The target is a copper-binding protein from Burkholderiales, and the sequence used here may be just one domain of it. The binder is a 74-residue miniprotein.

Target sequence: MKWVFAFLLCGVSMGTVQAHNHAHSHGAGHEAAAPAATDEWVDGEVRKLELAAGKVQLKHGPIKHMDMPPMTMVFHVKEPALLNGLQVGDKLKFRVVREGGKFMVTEIQR

Starting binder: DEVEEGPGSARLRDHEGEEFEFEGELARRFMRAIRAIRRAEPPERSIEEFLSPMGRDIAEYLRSFFERYRRRHQ

The predicted pose of the binder on its target:
């Protein structure tokens, strides 16, 4: 059974302060973000990497813009380069959208 | 479409390779719905209890998964 994984019982994603009220100086646009785009950063921990398939399994915290509770799921990545340098066990923040019936990771911050 | 139960957890994998793993109460609710289907018992109440904390997009996906699972396992 290949999915006998390091199922961890410890969720450690403790957000202390969300300071995303900063104005960005680079984009003084009059445009709203696309409806599928979000500025939410979600906590995640890498459980499995499938680099050739462009997939990553993340144990993630709540995803507020999707009303999704914490769980572990496989995400597709928008581009394979997002997975460069990741290792199982890495803790990261990511952005995710629903695209074409899939949960697509669009950005990763380490 | 596959469902596997682990220690305190439950996992589904669909035919497209999407995988979800649930823990704790969510896993218990998921497996109640799966067991109802496997036993040919009405699963609707168990499914709704499982989906109740979830937003529309994820709930719609998981509901359609249960419908496909039911068709293949009854």
């Amino acid at each position: 059974m290949k999915w006998v994984f390091a199922f961890l019982l410890c969720g450690v994603s403790m957000g202390t302060v969300q300071a995303h009220n900063h104005a960005h100086s680079h984009g003084a646009g009059h445009e709203a973000a696309a409806p599928a785009a979000t500025d939410e950063w979600v906590d995640g921990e890498v459980r499995k990497l499938e680099l050739a398939a462009g997939k990553v399994q993340l144990k993630h915290g709540p995803i507020k813009h999707m009303d999704m509770p914490p769980m572990t799921m496989v995400f597709h990545v928008k581009e394979p380069a997002l997975l460069n340098g990741l290792q199982v066990g890495d803790k990261l923040k990511f952005r995710v959208v629903r695209e074409g019936g899939k949960f697509m990771v669009t950005e990763i911050q380490r | 479409d596959e469902v596997e139960e682990g220690p305190g957890s439950a996992r589904l994998r669909d035919h497209e390779g999407e995988e979800f793993e649930f823990e704790g109460e969510l896993a218990r609710r998921f497996m109640r719905a799966i067991r109802a289907i496997r036993r040919a018992e009405p699963p609707e109440r168990s499914i709704e209890e499982f989906l109740s904390p979830m937003g529309r997009d994820i709930a719609e996906y998981l509901r359609s998964f249960f419908e496909r699972y039911r068709r293949r396992h009854q």

The site centers on a target strand running through M71, T72, M73, V74 and H76, with K55, Q57, K59, R98 and F103 on nearby strands. Just before M71 come the helical M66 and a loop from D67 to P70. The starting binder lays its third strand, including E19 to E23, along the central target strand, while a loop and its third helix meet the target's loop, R98 and F103.

Every structure and every effect on binding described here is computed, with outcomes taken from an interface score instead of an experiment. Each variant is built on the current lead, initially the starting binder, and compared with it.

## Variant 1: E21P and E23D

Binder E21 rests against target T72 and shares a backbone hydrogen bond with it, while E23 forms a salt bridge with target K59. With proline and aspartate in their places, predicted binding is far weaker, and the model finds no reliable placement for the binder. Proline lacks the amide hydrogen used in strand pairing, and aspartate has a shorter reach than glutamate, so either swap could be responsible.

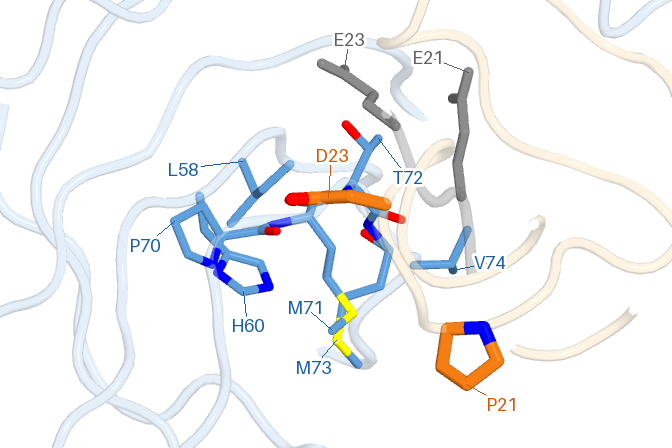
E21P and E23D overlaid on the lead's pose near target M71, T72 and M73, with old side chains in gray, new ones in orange and target residues in blue. These views use one predicted model apiece and draw its polar contacts as dashes; some don't hold up in repeat predictions, and the text doesn't count them.

## Variant 2: F22S

The ring of binder F22 lies against target M71. The serine variant is expected to be a much weaker binder, and its position on the target becomes uncertain. Methionine's sulfur and carbons suit an aromatic neighbor, and a small, polar serine probably cannot supply that contact.

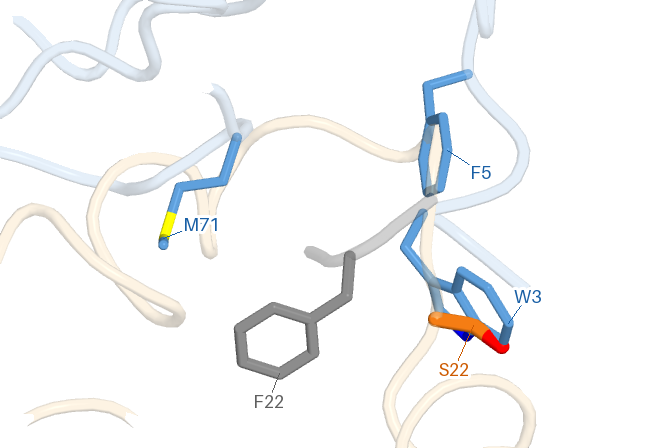
F22S overlaid on the lead's pose, with target W3, F5 and M71.

## Variant 3: E21W and E23A

The glutamates that meet target T72 and K59 now become tryptophan and alanine. This pair is inferior by the score, with no dependable binding geometry. Alanine cannot form a salt bridge and tryptophan may be too bulky beside T72, but their effects cannot be separated.

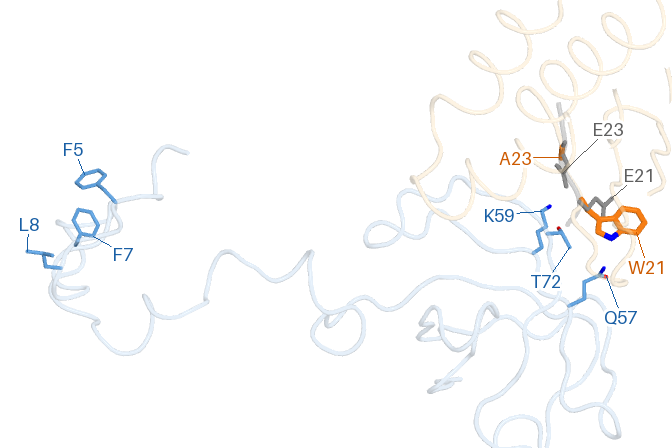
E21W and E23A, with target residues including Q57, K59 and T72.

## Variant 4: E18M and F22E

Binder E18, which only grazes target V74, H76 and K102, becomes methionine, and F22, the partner of target M71, becomes glutamate. Predicted binding is much weaker, and the docking is unsettled. A charge facing M71 is a plausible cause, given the serine result, though E18M may contribute.

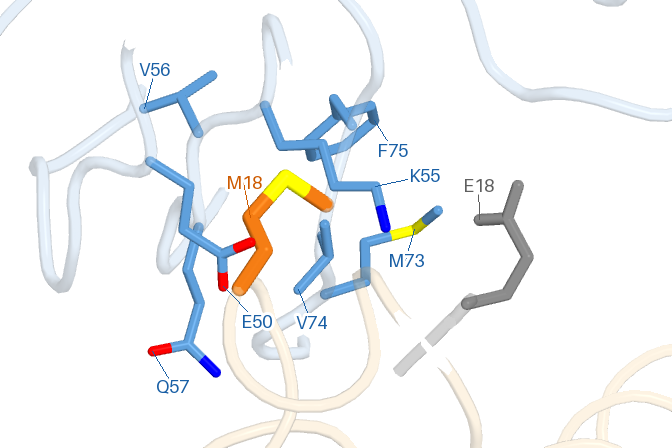
E18M overlaid on the lead's pose, with target residues including K55, Q57 and V74.

## Variant 5: F20I

Binder F20 sits against target M73 and F103. Isoleucine here is far superior by the score, and the variant becomes the current lead.

I20 keeps M73 and trades F103 for M71. The binder also shifts, bringing its L26 against target P69 and its D57 against target R98. The benefit may come from this reseating as much as from the smaller, branched side chain itself.

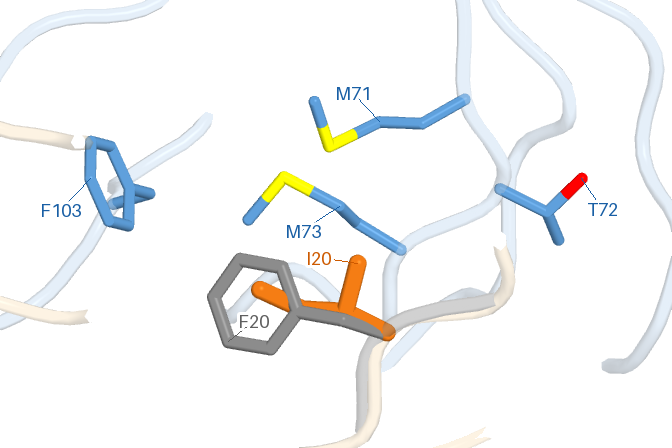
F20I, with target M71, T72, M73 and F103.

## Variant 6: E18N and F22N

Asparagine replaces both binder E18, lightly touching target H76 and K102, and F22, lying against target M71. The result is expected to be a far weaker binder and cannot be placed with confidence. E18N muddies the attribution, but every polar replacement for F22 has now accompanied a large loss, suggesting that M71 needs a hydrophobic partner.

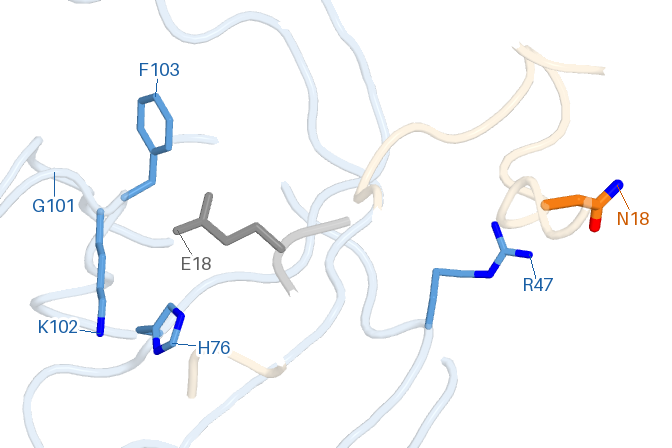
E18N overlaid on the lead's pose, with target residues including H76, K102 and F103.

## Variant 7: E23L

This swap puts leucine in place of the binder glutamate that pairs with target K59. Predicted binding is far weaker, and no trustworthy arrangement emerges. Leucine gives up the salt bridge and also sets a greasy group beside a charged lysine. The score cannot tell us which matters more.

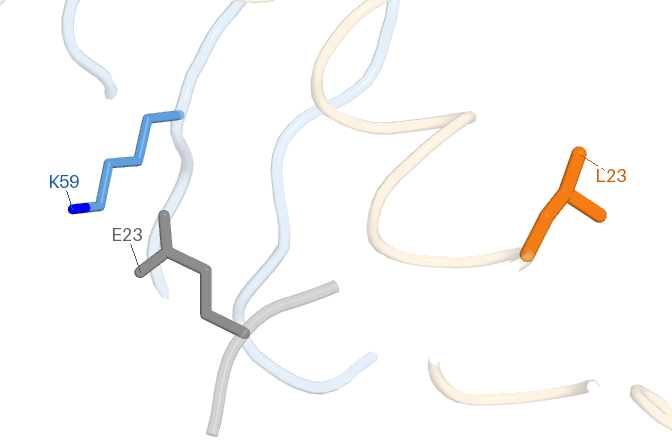
E23L overlaid on the lead's pose, with target K59.

## Variant 8: G17Q

Binder G17, near the start of the third strand, only brushes target K55. Glutamine makes the design much inferior by the score and leaves its placement in doubt. So faint a contact explains little. Glycine can adopt backbone angles that other residues resist, and the binder's fold may depend on that here.

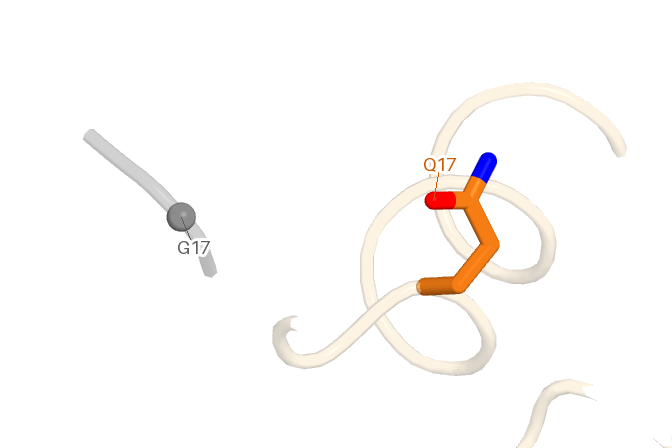
G17Q overlaid on the lead's pose, with no target residue close enough to draw.

## Variant 9: I20M

Binder I20, in contact with target M71 and M73, becomes methionine. The variant is expected to be a much weaker binder.

M20 keeps M73 but loses M71. Elsewhere, binder E18 gains a hydrogen bond to target H76 and E21 settles against target T72, so the contacts do not clearly explain the drop. Hydrophobicity alone seems insufficient, and methionine's flexible chain may hold the strand in place less well.

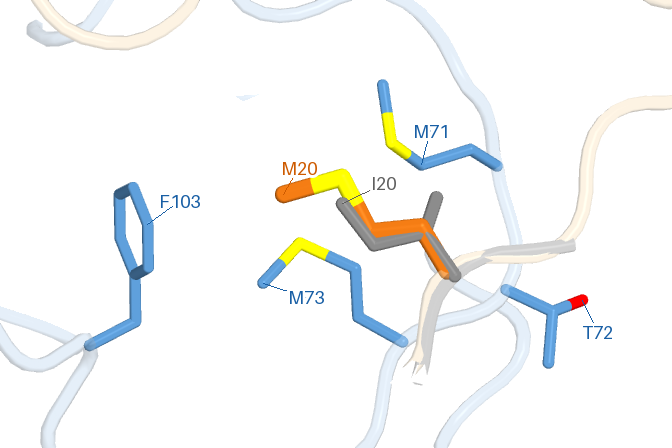
I20M, with target M71, T72, M73 and F103.

## Variant 10: P53A

P53 sits in a binder loop, just within reach of target D67. With alanine there, predicted binding is weaker. A53 makes only glancing contact with target D67 and P69, so little changes at the interface. Proline may instead help by stiffening the loop that presents binder M54 and G55.

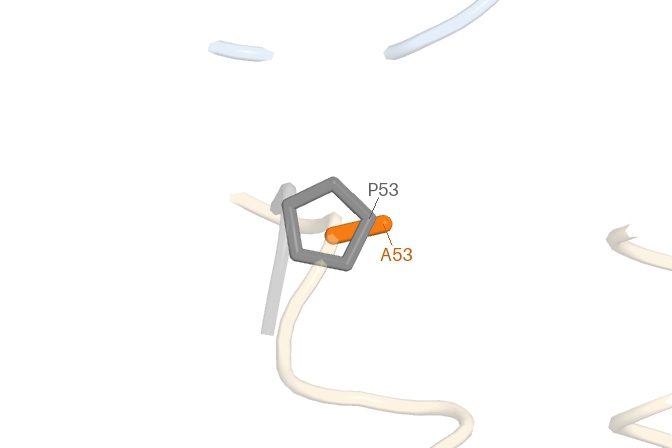
P53A, with no target residue close enough to draw.

## Variant 11: G17V

Valine now replaces the binder glycine that skims target K55. By the score it is far inferior, and the complex has no well-defined geometry. Polar glutamine and hydrophobic valine have fared alike, which points to a need for glycine's small size or backbone freedom.

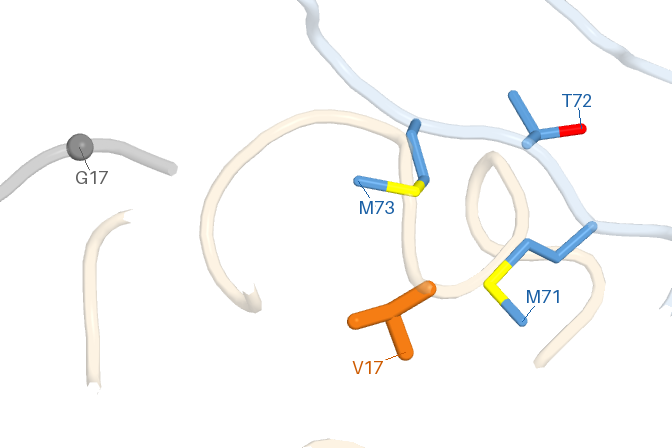
G17V overlaid on the lead's pose, with target M71, T72 and M73.

## Variant 12: G55A and I58E

Binder G55 makes a backbone hydrogen bond with target D67, and I58, in the third helix, nestles against target M68 and F103. Changing them to alanine and glutamate gives a much weaker predicted binder with no reliable placement. Alanine could crowd the close backbone approach, while glutamate brings a charge to a hydrophobic patch. Either might be enough.

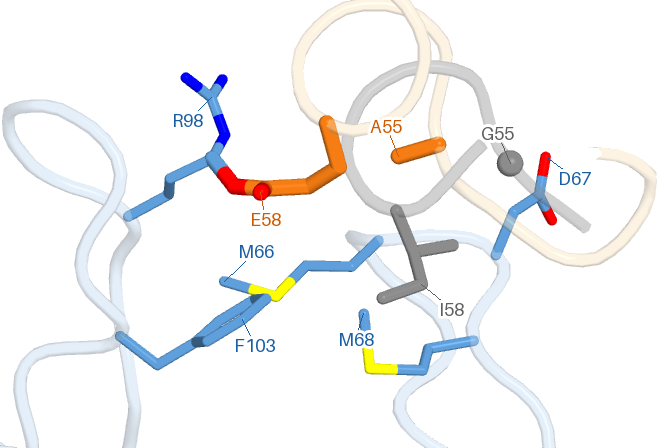
G55A and I58E, with target M66, D67, M68, R98 and F103.

## Variant 13: G55W

Here binder G55, the backbone partner of target D67, changes alone, to tryptophan. Predicted binding is far weaker, and the model cannot settle on a docking. The two backbones probably approach too closely to admit a large ring, or the binder's loop needs a shape that favors glycine.

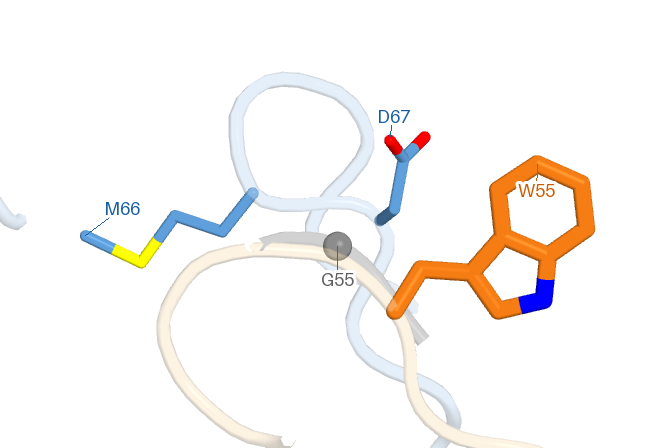
G55W, with target M66 and D67.

## Variant 14: E19H and E23K

Binder E19 lies against target V74 and hydrogen-bonds to it through the backbone, while E23 pairs with target K59. With histidine and lysine in these positions, predicted binding is essentially unchanged, and the current lead stays.

H19 only skims target Q57, T72, M73 and V74, and K23 has no lasting target contact. Binder G55 gains a backbone hydrogen bond with target M66, which may compensate. The salt bridge thus looks dispensable in this combination. Leucine's poor showing at position 23 may reflect a preference for a long, polar side chain.

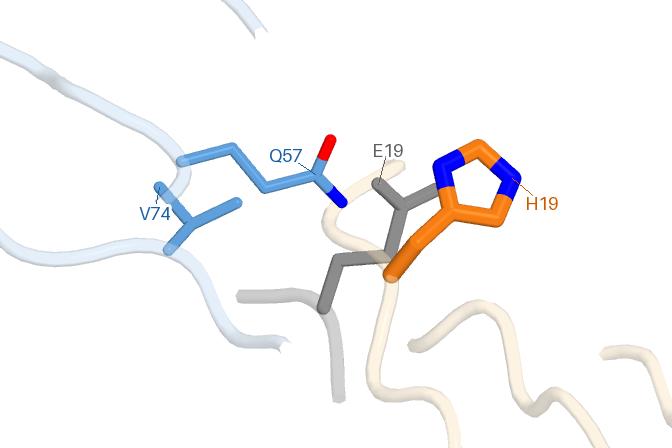
E19H, with target Q57 and V74.

## Variant 15: E19M and Y61A

Binder E19, the partner of target V74, becomes methionine, and Y61, a helix residue in slight contact with target R98, becomes alanine. This variant is expected to be a stronger binder and takes over as the current lead, carrying both swaps along with I20.

The binder shifts, M19 rests against target Q57 in place of V74, and A61 has no steady contact with the target. Methionine may cover the strand surface better than a charged glutamate, or removing tyrosine may let the helix settle. Neither swap is tested alone, so neither gets the credit.

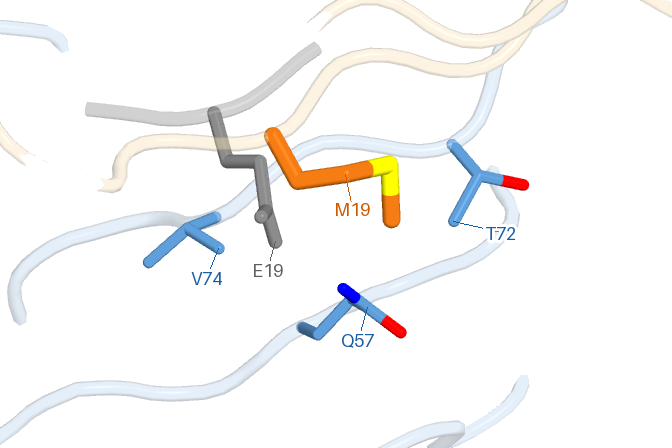
E19M, with target Q57, T72 and V74.

## Variant 16: R72Q

Binder R72 lies near the end of the third helix and makes no sustained contact with the target. Glutamine is about equal by the score, and the swap is not kept. Q72 also stays clear of the target, which probably explains why losing the charge matters so little.

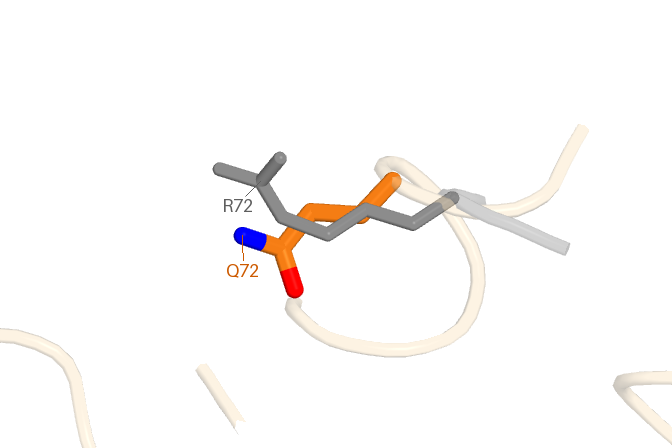
R72Q, with no target residue close enough to draw.

## Variant 17: E18F and G55Y

In the current lead, binder E18 forms a salt bridge with target K55, and binder G55 keeps its backbone hydrogen bond with target D67. When they become phenylalanine and tyrosine, predicted binding is much weaker.

F18 finds no stable partner, and Y55 leans against target M66 and D67 without the backbone bond. The binder moves: its M19 leaves target Q57, while its E21 and M54 meet target T72 and M71. The new contacts apparently cannot make up for those lost. This echoes G55W, though E18F may share the blame.

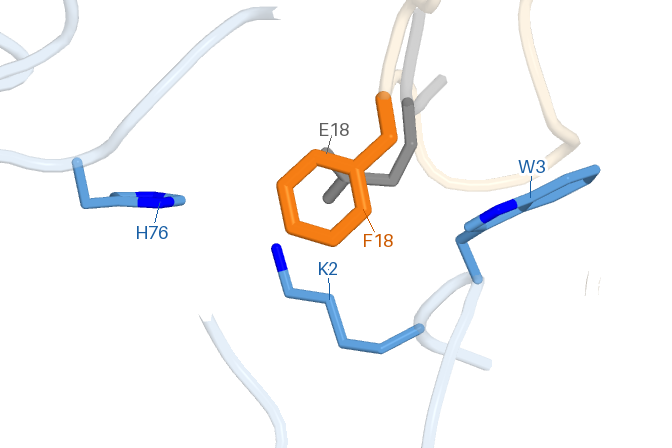
E18F, with the earlier binder overlaid on the new pose and target K2, W3 and H76 drawn.

## Variant 18: I20N and I58D

Binder I20 now touches target M71, and I58 contacts target M68, M71 and F103. Substituting asparagine and aspartate is far inferior by the score, with no credible placement. Both swaps bring polar groups to a surface of methionines and phenylalanine, where shedding water is likely to be costly. Their individual effects remain unknown.

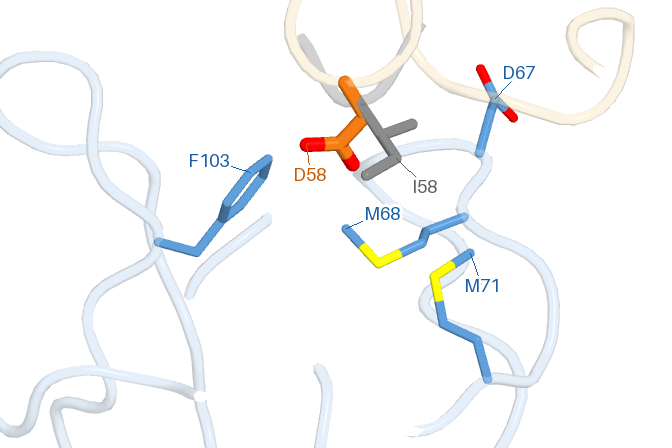
I58D overlaid on the lead's pose, with target D67, M68, M71 and F103.

## Variant 19: I20F

Binder I20, resting against target M71, returns to the phenylalanine of the starting design. Predicted binding is stronger, and this becomes the current lead.

F20 lies against target M73, and the binder shifts again. Its E18 hydrogen-bonds to target H76, and M19 adds contacts with target T72 and M73. Isoleucine was strongly favored when the binder had E19 and Y61, yet phenylalanine is favored with M19 and A61. The best shape at position 20 therefore seems to depend on how other residues seat the binder.

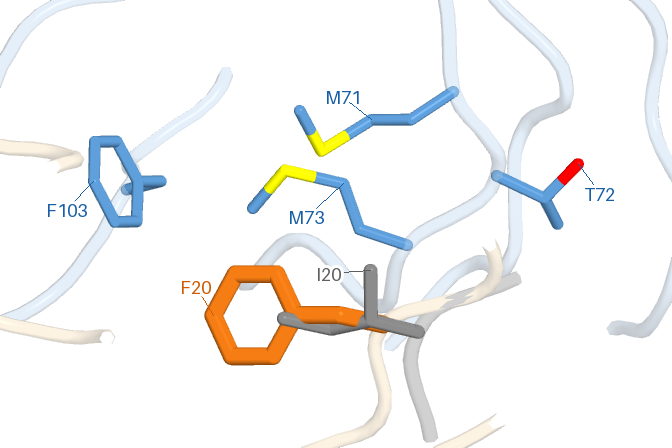
I20F, with target M71, T72, M73 and F103.

## What this target wants

The best design overall is variant 19, which is expected to be a far stronger binder than the start and has a confidently modelled interface. Because position 20 changes and then changes back, it differs from the start only by E19M and Y61A.

Final binder: DEVEEGPGSARLRDHEGEMFEFEGELARRFMRAIRAIRRAEPPERSIEEFLSPMGRDIAEALRSFFERYRRRHQ

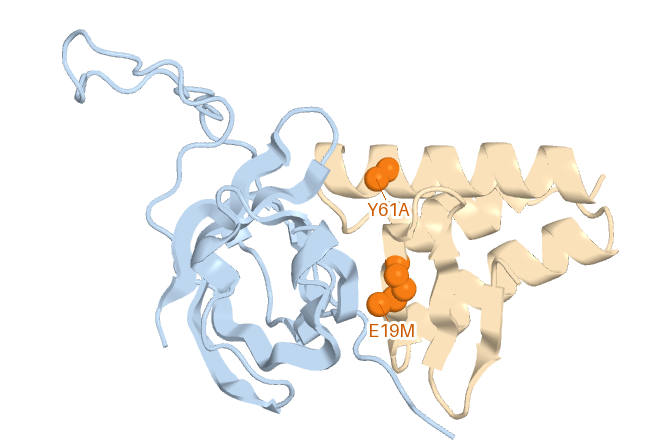
The whole final complex, with the target in pale blue, the binder in pale orange and the side chains that differ from the start as orange spheres.

The predictions favor a binder strand paired with the target's, through backbone hydrogen bonds from binder M19 to target V74 and from binder E21 to target T72. Hydrophobic side chains surround that pairing: M19 across target Q57 and T72 to V74, F20 on target M73, and F22 on target M71. Position 20 suits phenylalanine or isoleucine depending on context, while methionine scores poorly there. At the edges, binder E18 reaches target H76 and E23 reaches target K59, although lysine at 23 is tolerated alongside E19H.

A second patch has binder I58 against target M68, M71 and F103, with D57 beside target R98 and F103, and L26 and M54 against target P69. Here the predictions favor a hydrophobic residue at binder position 58, proline at 53, and glycine at 55, whose backbone bonds to target M66 and D67. Alanine serves at 61, at least together with M19.

The swaps to avoid, by the score, are replacements for binder G17 or G55, polar residues at 22, and leucine at 23. Polar residues at 20 or 58 and proline in the paired strand also look unfavorable, though that evidence comes only from combined swaps.